# Mutations in a minibinder against a PorT family protein

The target is a PorT family protein from Bacteroidota.

Target sequence: MRYSLLSILLALLTTLTVFGQDSLKTTPFSSIRIATGGHSAPLVHGLNGWTPGYGVRAHGTTPFHWGDLEAAASWLPWSANEAELPDFYAVQISGAWSVSSSPLNAVRLTSGIALSNYFMVFDSEQVSGERKESEFVFSTFLRLRRQIFGSVQGFIQADAARVFTNPPFSMIQLTAGLSIKMESPAWIGQILK

Starting binder sequence: YDYYSSSSSSGSNGPFDKFMDPYDEFANAIAGTSDEDYEKMDDSLIKGPLSKILREAYKEARQ

A model of the two together, with the target as the first chain:
């Protein structure tokens, strides 16, 4: 059963990369898309002592030689479920590579991989004498976008993320919001080329 | 309480856990780690507050 699901997911990802031919035709660094939205982690595996709150995430994308390059930052507070545990908030800084396709005329589908750091800041030192922890994250994600009006698009994104604490934990992150595309200034293309 | 969620827990975690187990194995392989590495880890090397809490819960869950 689980191997069949993995095979289906791999076939779907392969199909999406074939349909991502639009990304192959775009001049590298020719435009910038900036997005922001509400962010949380509604499904968590391996972190039962805390409940995620509601946060924010922003990301920027630009065409690359193949696919798109992305950078992202998010903030998410976590509330402790037990009185003896400290609350914390996390800042996540990510770099990613993605490809896109338009399986339907009105909807654009993006998939990608991300590497990030999860910077956690606790509200007290009582557990360990330290208030900070930074851990590596490996993520994969899917994003749907649809034009709402003019140059503005709405999006929904789901990330499957594994945070490499000791031991690691995993989560499904969700983000929903708006994005806008801009043409890159010519000097950005000259510098980055 | 067990702050580190064991995926062996039944019921409320069924479909999500079954999806995440193979994903976790894949992500572990990308990071070059395994569950055995965490069983053998020296506790004095763990510095972060969350990792210390999770480590203690992990050890309790295995007893």
């Amino acid at each position: 059963m689980r191997y069949s699901l993995l095979s289906i997911l791999l076939a779907l990802l392969t199909t999406l990369t074939v349909f991502g031919q639009d990304s192959l035709k775009t001049t590298p660094f020719s435009s910038i898309r900036i997005a922001t939205g509400g962010h949380s982690a509604p499904l968590v595996h391996g972190l039962n002592g805390w409940t995620p709150g509601y946060g924010v995430r922003a990301h920027g994308t630009t065409p690359f030689h193949w696919g798109d390059l992305e950078a992202a930052a998010s903030w998410l507070p976590w509330s402790a479920n037990e009185a003896e545990l400290p609350d914390f908030y996390a800042v996540q800084i990510s770099g990613a590579w993605s490809v896109s396709s338009s399986p339907l005329n009105a909807v654009r589908l993006t998939s990608g991989i991300a590497l990030s750091n999860y910077f956690m800041v606790f509200d007290s030192e009582q557990v360990s004498g330290e208030r900070k922890e930074s851990e590596f994250v490996f993520s994969t994600f899917l994003r749907l976008r649809r034009q709402i009006f003019g140059s503005v698009q709405g999006f929904i994104q789901a990330d499957a993320a594994r945070v490499f604490t000791n031991p690691p934990f995993s989560m499904i992150q969700l983000t929903a919001g708006l994005s806008i595309k801009m043409e890159s200034p010519a000097w950005i293309g000259q510098i980055l080329k | 309480y067990d702050y580190y969620s064991s995926s062996s827990s039944s019921g409320s975690n069924g479909p999500f856990d079954k999806f995440m187990d193979p994903y976790d194995e894949f992500a572990n392989a990308i990071a070059g780690t395994s569950d055995e590495d965490y069983e053998k880890m020296d506790d004095s090397l763990i510095k972060g507050p969350l990792s210390k809490i999770l480590r203690e819960a992990y050890k309790e869950a295995r007893q």

All structures and binding effects here are a computational model's estimates, presumably reasonable but not measured.

## The N-terminal loop

If we introduce D2N, the model predicts tighter binding. Asp2 and its replacement, Asn2, both only graze target Asn48, so contacts do not explain the gain, although shedding a negative charge may help. This variant becomes the baseline.

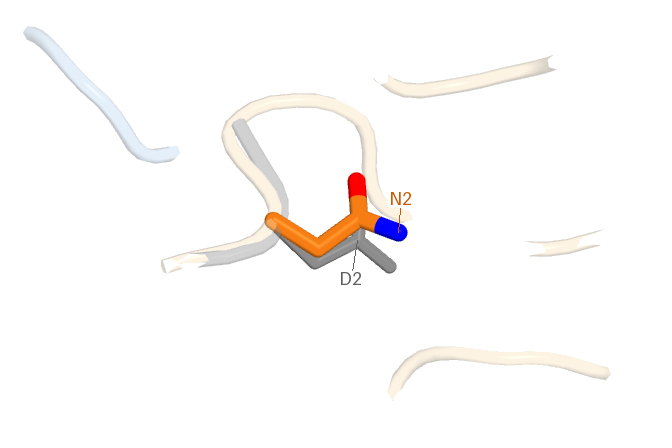
D2N, in the close-up scheme of gray for the old side chain, orange for the new and blue for target residues, none of which is near enough to draw here. Only one of the repeated predictions is pictured each time, with dashes for its possible hydrogen bonds; the text counts only contacts that most of the models share.

Should S5T and I46V be made together, predicted recognition of the target improves. Ser5 brushes target His45, Gly46 and Asn48, whereas Thr5 brushes only Asn48. In the loop before helix 3, Val46 rests on target Asn166 just as Ile46 does. No new contact accounts for the improvement, and both mutations are carried forward.

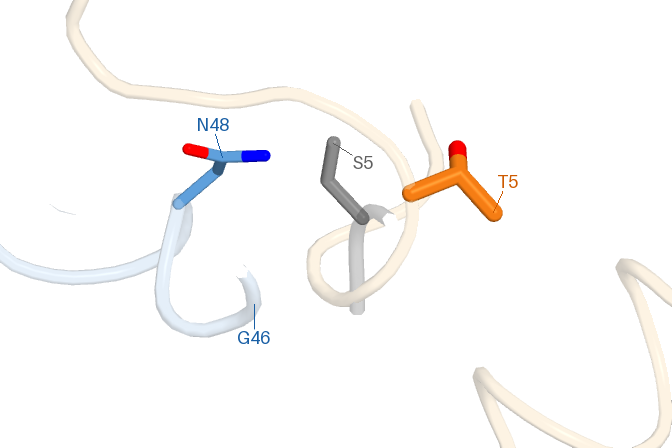
S5T with target Gly46 and Asn48.

## The start of helix 3 and the face of helix 1

In our computational screen, V46A with L50Q is predicted to weaken binding greatly, and the model cannot place the binder reliably. In the baseline, Val46 lies against target Asn166, while Leu50 of helix 3 nestles among target Leu47, Trp50, Met120, Phe122 and Phe169. A polar glutamine probably suits that hydrophobic pocket poorly, though shrinking Val46 may also contribute. Neither mutation is kept.

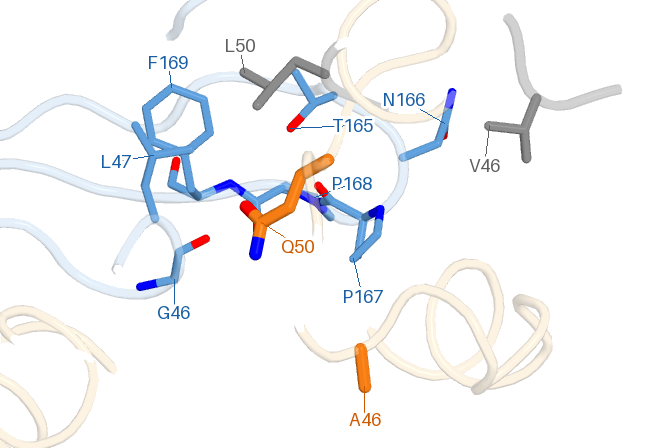
L50Q and V46A, laid onto the baseline's pose, with target Gly46, Leu47 and Thr165 through Phe169.

With A27L and P49R, the expected result is much looser binding, again without a dependable pose. Ala27 in helix 1 sits against target Phe138 and Arg162, where leucine may lack room. Pro49 meets target Phe122, Glu130, Arg131 and Glu133 at the start of helix 3, a place that a long, flexible arginine may fill less well. Either mutation could be responsible, and the baseline stands.

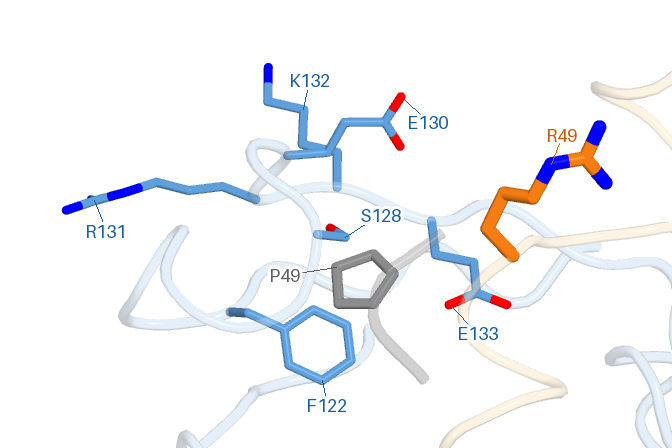
P49R, laid onto the baseline's pose, with target Phe122, Ser128 and Glu130 through Glu133.

## The N-terminal loop and helix 1

Should Y1K and D17N be made, modelled recognition improves. Tyr1 leans on target Asn48, whereas Lys1 forms a salt bridge with target Glu84. In helix 1, Asn17 makes the same glancing contact with target His45 as Asp17, and nearby Phe19 gains packing on target Ala160. Charge pairing is a plausible source of the gain, but it is not isolated. Both mutations enter the baseline.

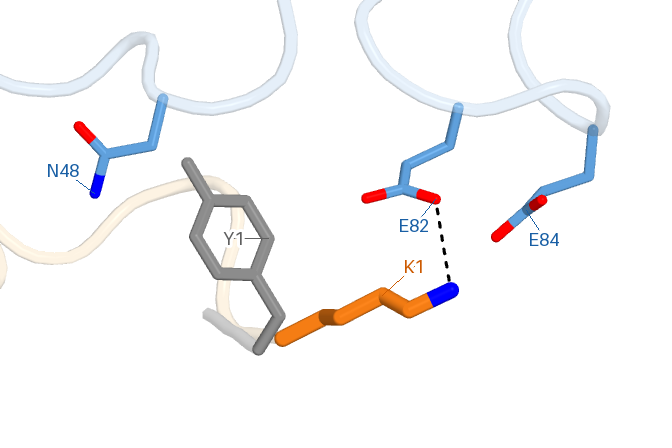
Y1K with target Asn48, Glu82 and Glu84.

The screen predicts that A27V with A31D weakens binding sharply. Val27 keeps the alanine's contacts with target Phe138 and Arg162 and adds Phe164, while Asp31 stays against Phe164. However, binder Tyr23 and Phe26 both lose their packing on Phe138. Extra bulk at position 27 may displace helix 1, and a carboxylate is probably a poor partner for an aromatic face. The pair is dropped.

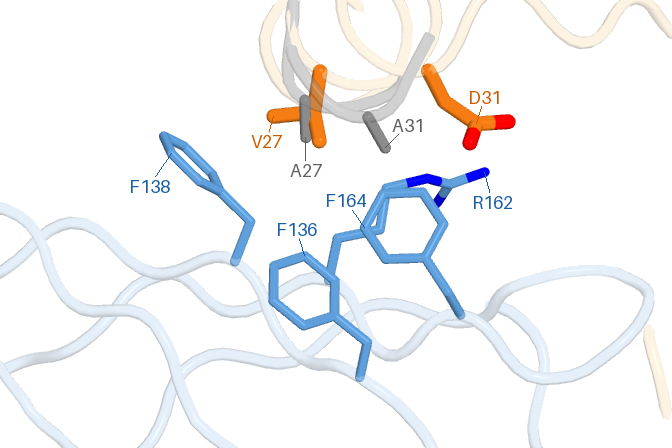
A27V and A31D with target Phe136, Phe138, Arg162 and Phe164.

If we introduce Y3S, predicted binding becomes far looser. Tyr3 packs against target Gly49, Glu82 and Leu85, hydrogen-bonds to Glu84, and pairs its backbone with that of Asn48. Ser3 retains only a faint contact with Asn48, and neighbouring Tyr4 loses contacts with target Gly46 and Pro168. The large ring seems to anchor the loop, so Tyr3 stays.

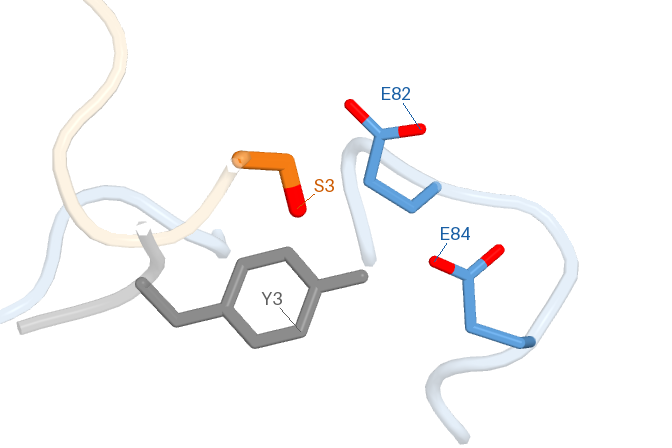
Y3S with target Glu82 and Glu84, the old binder laid onto the new pose.

Should D24A be made, recognition is expected to deteriorate. Asp24 in helix 1 forms a salt bridge with target Arg162 and hydrogen bonds with His45 and Ser170. Ala24 still touches Arg162 but can make none of these polar interactions, which likely explains the loss. Asp24 is retained.

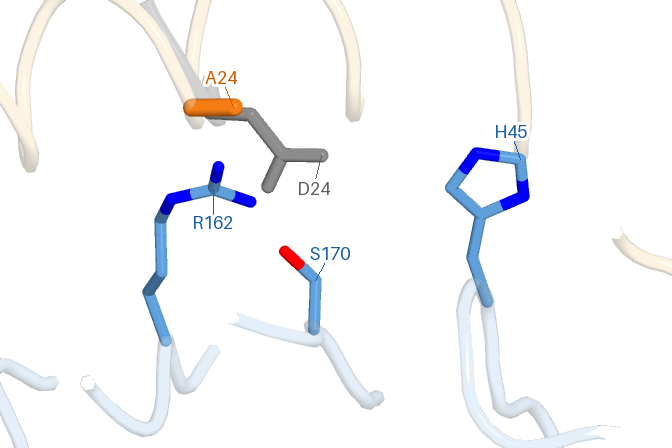
D24A with target His45, Arg162 and Ser170.

## Helices 1 and 3 and the loop preceding helix 3

In the screen, F16H with L50V is predicted to weaken binding severely, leaving no reliable pose. Phe16 of helix 1 covers target Leu43, Val44, His45 and Ile172, a mostly nonpolar patch that may suit histidine less well. Valine at position 50 remains hydrophobic but may be too short to fill the pocket around target Trp50 and Phe122. The effects cannot be separated, and neither mutation is adopted.

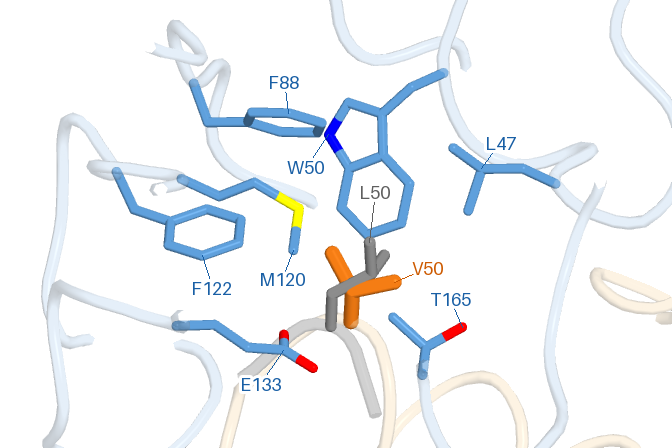
L50V with target Leu47, Trp50, Phe88, Met120, Phe122, Glu133 and Thr165.

If we introduce K47R and R55Q, the model gives much looser binding. Lysine and arginine at loop position 47 both skim target Glu133 and Glu135. Likewise, arginine and glutamine at position 55 of helix 3 both skim target Asn166 and Pro167. Farther off, Tyr23 loses packing on target Thr140, and Phe26 on target Leu5 and Leu9, but the contacts offer no clear cause for so large a drop. The baseline is unchanged.

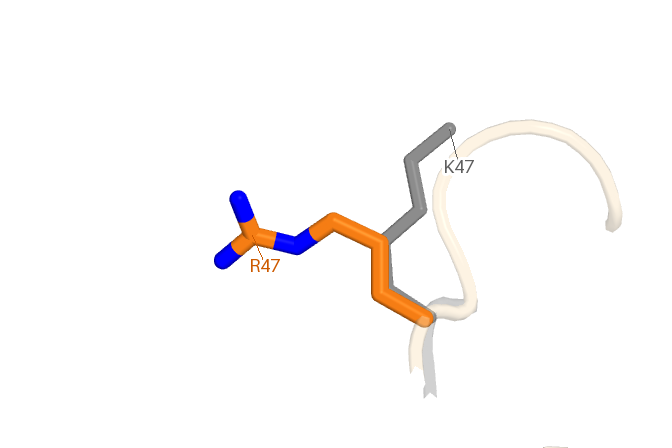
K47R, with no target residue near enough to draw.

Should Y23W and Y58L be made, predicted recognition deteriorates. Tyr23 in helix 1 lies on target Phe138, Thr140 and Ala160 and hydrogen-bonds to the backbones of the latter two. Trp23 extends the packing to Ala161 and Arg162 and keeps a hydrogen bond to Thr140, but loses those backbone bonds. In helix 3, Leu58 preserves the tyrosine's contact with target Pro167. The missing bonds may matter more than the added surface, and the pair is set aside.

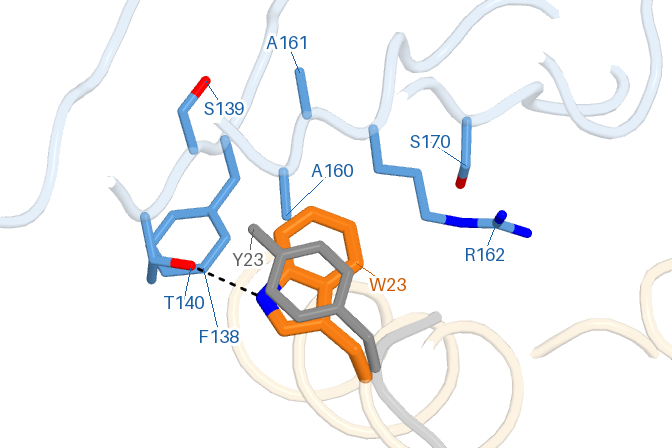
Y23W with target Phe138 through Thr140, Ala160 through Arg162, and Ser170.

The screen predicts that F26E with L50F weakens binding greatly, with no trustworthy placement of the binder. Phe26 in helix 1 contacts target Leu5, Ile8, Leu9 and Phe138, an unpromising setting for a charged glutamate. Phenylalanine may in turn overfill the pocket that holds Leu50. All three replacements of Leu50 lose the pose, suggesting a need for both nonpolar character and a close fit, although each comes with a second mutation. Both original residues remain.

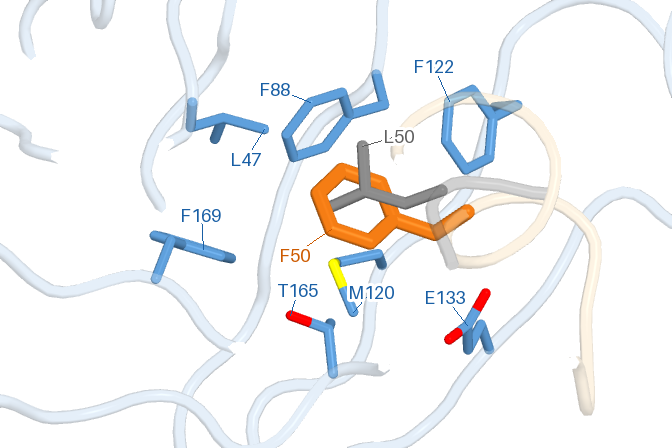
L50F with target Leu47, Phe88, Met120, Phe122, Glu133, Thr165 and Phe169.

## Around target Asn166 and Pro167

With S12D and Y38F, we expect looser binding. Loop position 12 has no lasting target contact as either serine or aspartate. Tyr38 in helix 2 spans target Asn166, Pro167 and Pro168, whereas Phe38, lacking the hydroxyl, no longer reaches Pro168. Phe19 and Tyr23 also lose some packing. The shorter reach may contribute, but an indirect effect of Asp12 is possible too. Neither is carried forward.

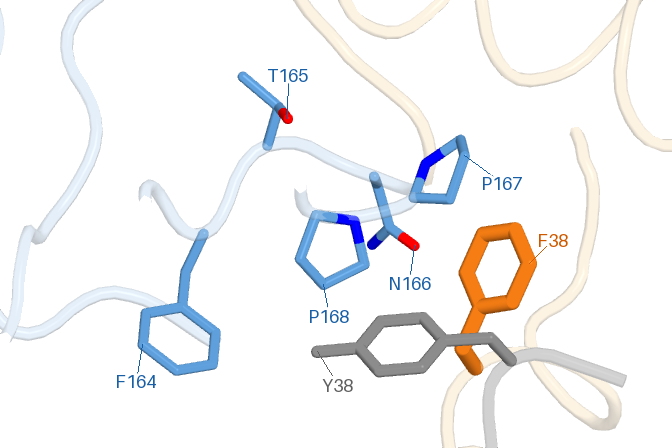
Y38F with target Phe164 through Pro168.

Should P22A and R55H be made, modelled recognition improves. Neither Pro22 nor Ala22 contacts the target consistently, and His55 grazes target Asn166 and Pro167 as Arg55 does. Elsewhere, Tyr4 gains packing on target Pro168 and Thr5 gains hydrogen bonds with target Gly46 and Asn48, while Tyr23 loses its bonds to target Thr140. Removing a proline may make helix 1 more regular, but any benefit appears indirect. This variant becomes the baseline.

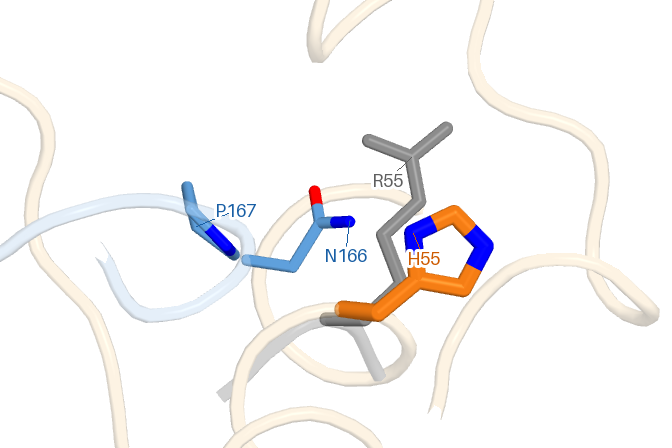
R55H with target Asn166 and Pro167.

In the screen, M41K with L45E is predicted to weaken binding. Both lie in the loop after helix 2. Met41 rests on target Asn166, which Lys41 hardly reaches, and position 45 has no stable target contact before or after. Tyr4 and Thr5 also give up their contacts with target Pro168 and Gly46, respectively. Replacing two nonpolar side chains with charged ones may unsettle the loop, and the baseline is kept.

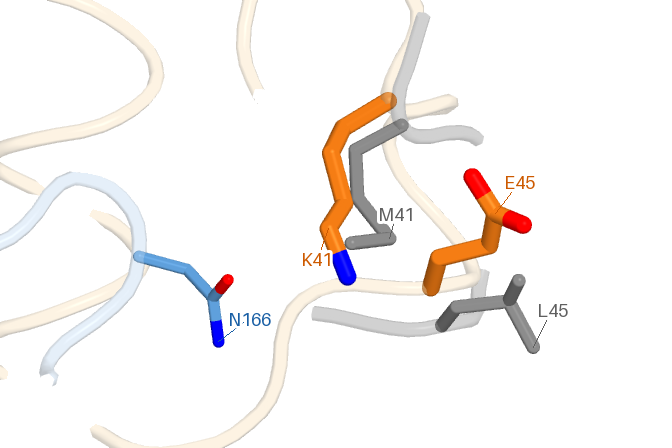
M41K and L45E with target Asn166.

## Aromatic helix positions and the Asn48 contact

If we introduce Y23F and F26L, the prediction is looser binding. Phe23 keeps the tyrosine's packing and adds target Ser139, but without a hydroxyl it loses the hydrogen bonds to the backbones of target Phe138 and Ala160. Leu26 still contacts Phe138 and also touches target Leu5. As with Trp23, the lost backbone bonds are a plausible cause, though neither variant tests position 23 alone. The pair is not kept.

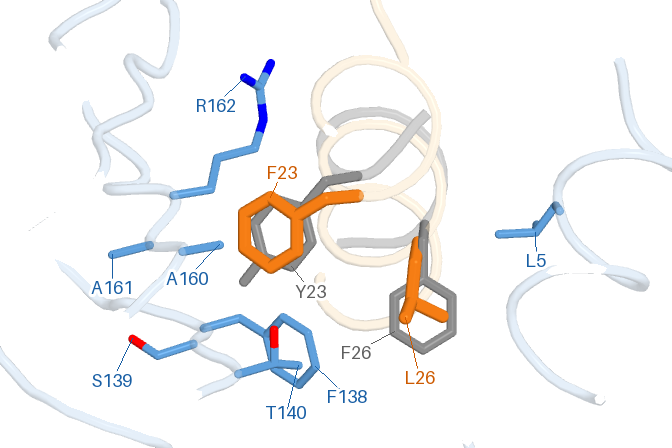
Y23F and F26L with target Leu5, Phe138 through Thr140, and Ala160 through Arg162.

Should Y58M be made, predicted recognition continues essentially unaltered. Met58 lies on target Pro167 just as Tyr58 does, so this contact seems to need nonpolar surface more than an aromatic ring. That also hints that Y23W was the costlier half of its pairing with Y58L. The baseline keeps Tyr58.

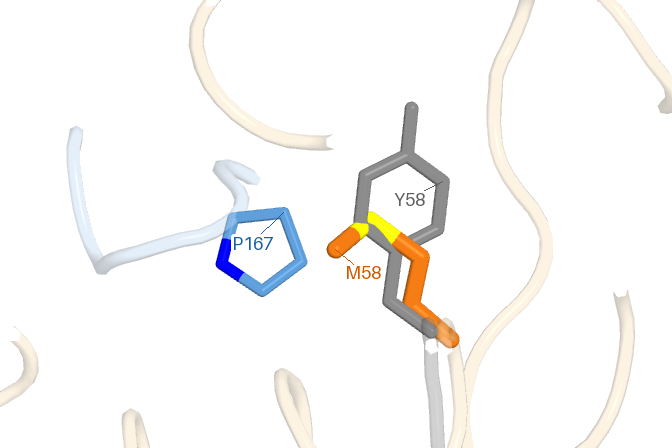
Y58M with target Pro167.

The screen predicts that N2Q weakens binding sharply. In the current baseline, Asn2 makes a backbone hydrogen bond with target Asn48, whereas Gln2 only leans against that residue. Tyr3 also loses its packing on target Glu82, and Tyr4 and Thr5 lose hydrogen bonds to the backbones of target Pro168 and Gly46. One extra methylene appears to shift the whole loop, so Asn2 stays.

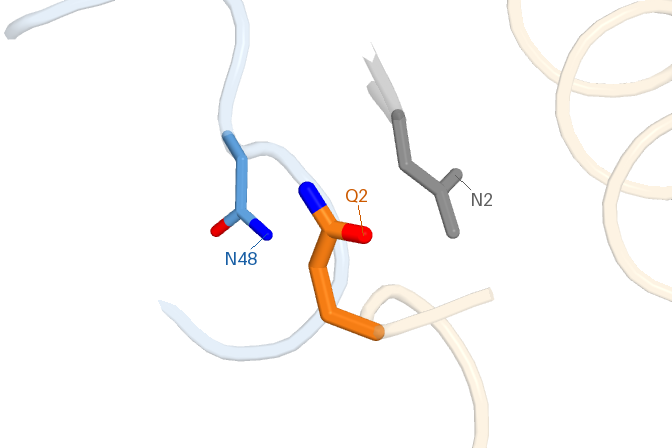
N2Q with target Asn48, the old binder laid onto the new pose.

## The resulting interface

The best design carries Y1K, D2N, S5T, D17N, P22A, I46V and R55H. It is predicted to bind far better than the starting design, and its interface is modelled with confidence.

Final binder sequence: KNYYTSSSSSGSNGPFNKFMDAYDEFANAIAGTSDEDYEKMDDSLVKGPLSKILHEAYKEARQ

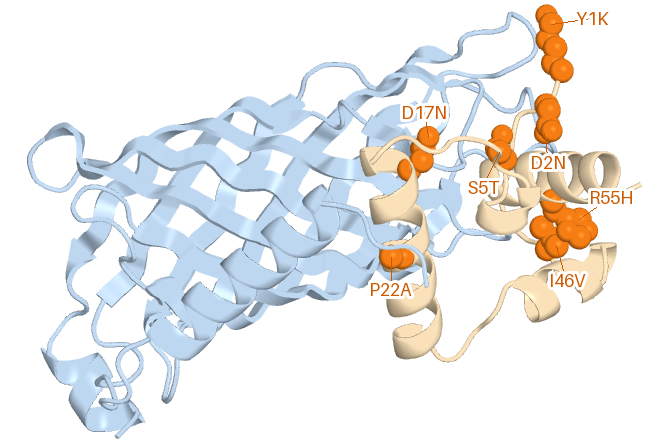
The whole final complex, with the target pale blue, the binder pale orange and the side chains that differ from the start as orange spheres.

In the N-terminal loop, the predictions favor asparagine at position 2 over aspartate or glutamine, and a large ring such as Tyr3 against target Glu82, Glu84 and Leu85. They also support Lys1 beside these glutamates (it pairs with Glu82 in the final model), although it was tested only alongside D17N.

In helix 1, they favor an acidic Asp24 facing target Arg162, His45 and Ser170. Paired mutations point less firmly to hydrophobic residues at positions 16 and 26, small alanines at 27 and 31, and a tyrosine at 23 whose hydroxyl can reach the target's backbone.

In helix 3, the predictions favor keeping Pro49 and a leucine at position 50, in the pocket lined by target Trp50, Met120, Phe122 and Phe169, again on paired evidence. Ser51 supplies hydrogen bonds to target Glu133 and Glu135 but is untested. Tyr38, Met41 and Val46 cover the target's loop around Asn166, while position 58 accepts either tyrosine or methionine.

The predictions argue against putting polar or charged groups on the hydrophobic patches, enlarging Ala27, resizing Leu50, or trimming Tyr3 or Asp24. They also call for care at lightly contacting positions such as 2, 47 and 55, where variants with modest chemical changes can carry large computed losses.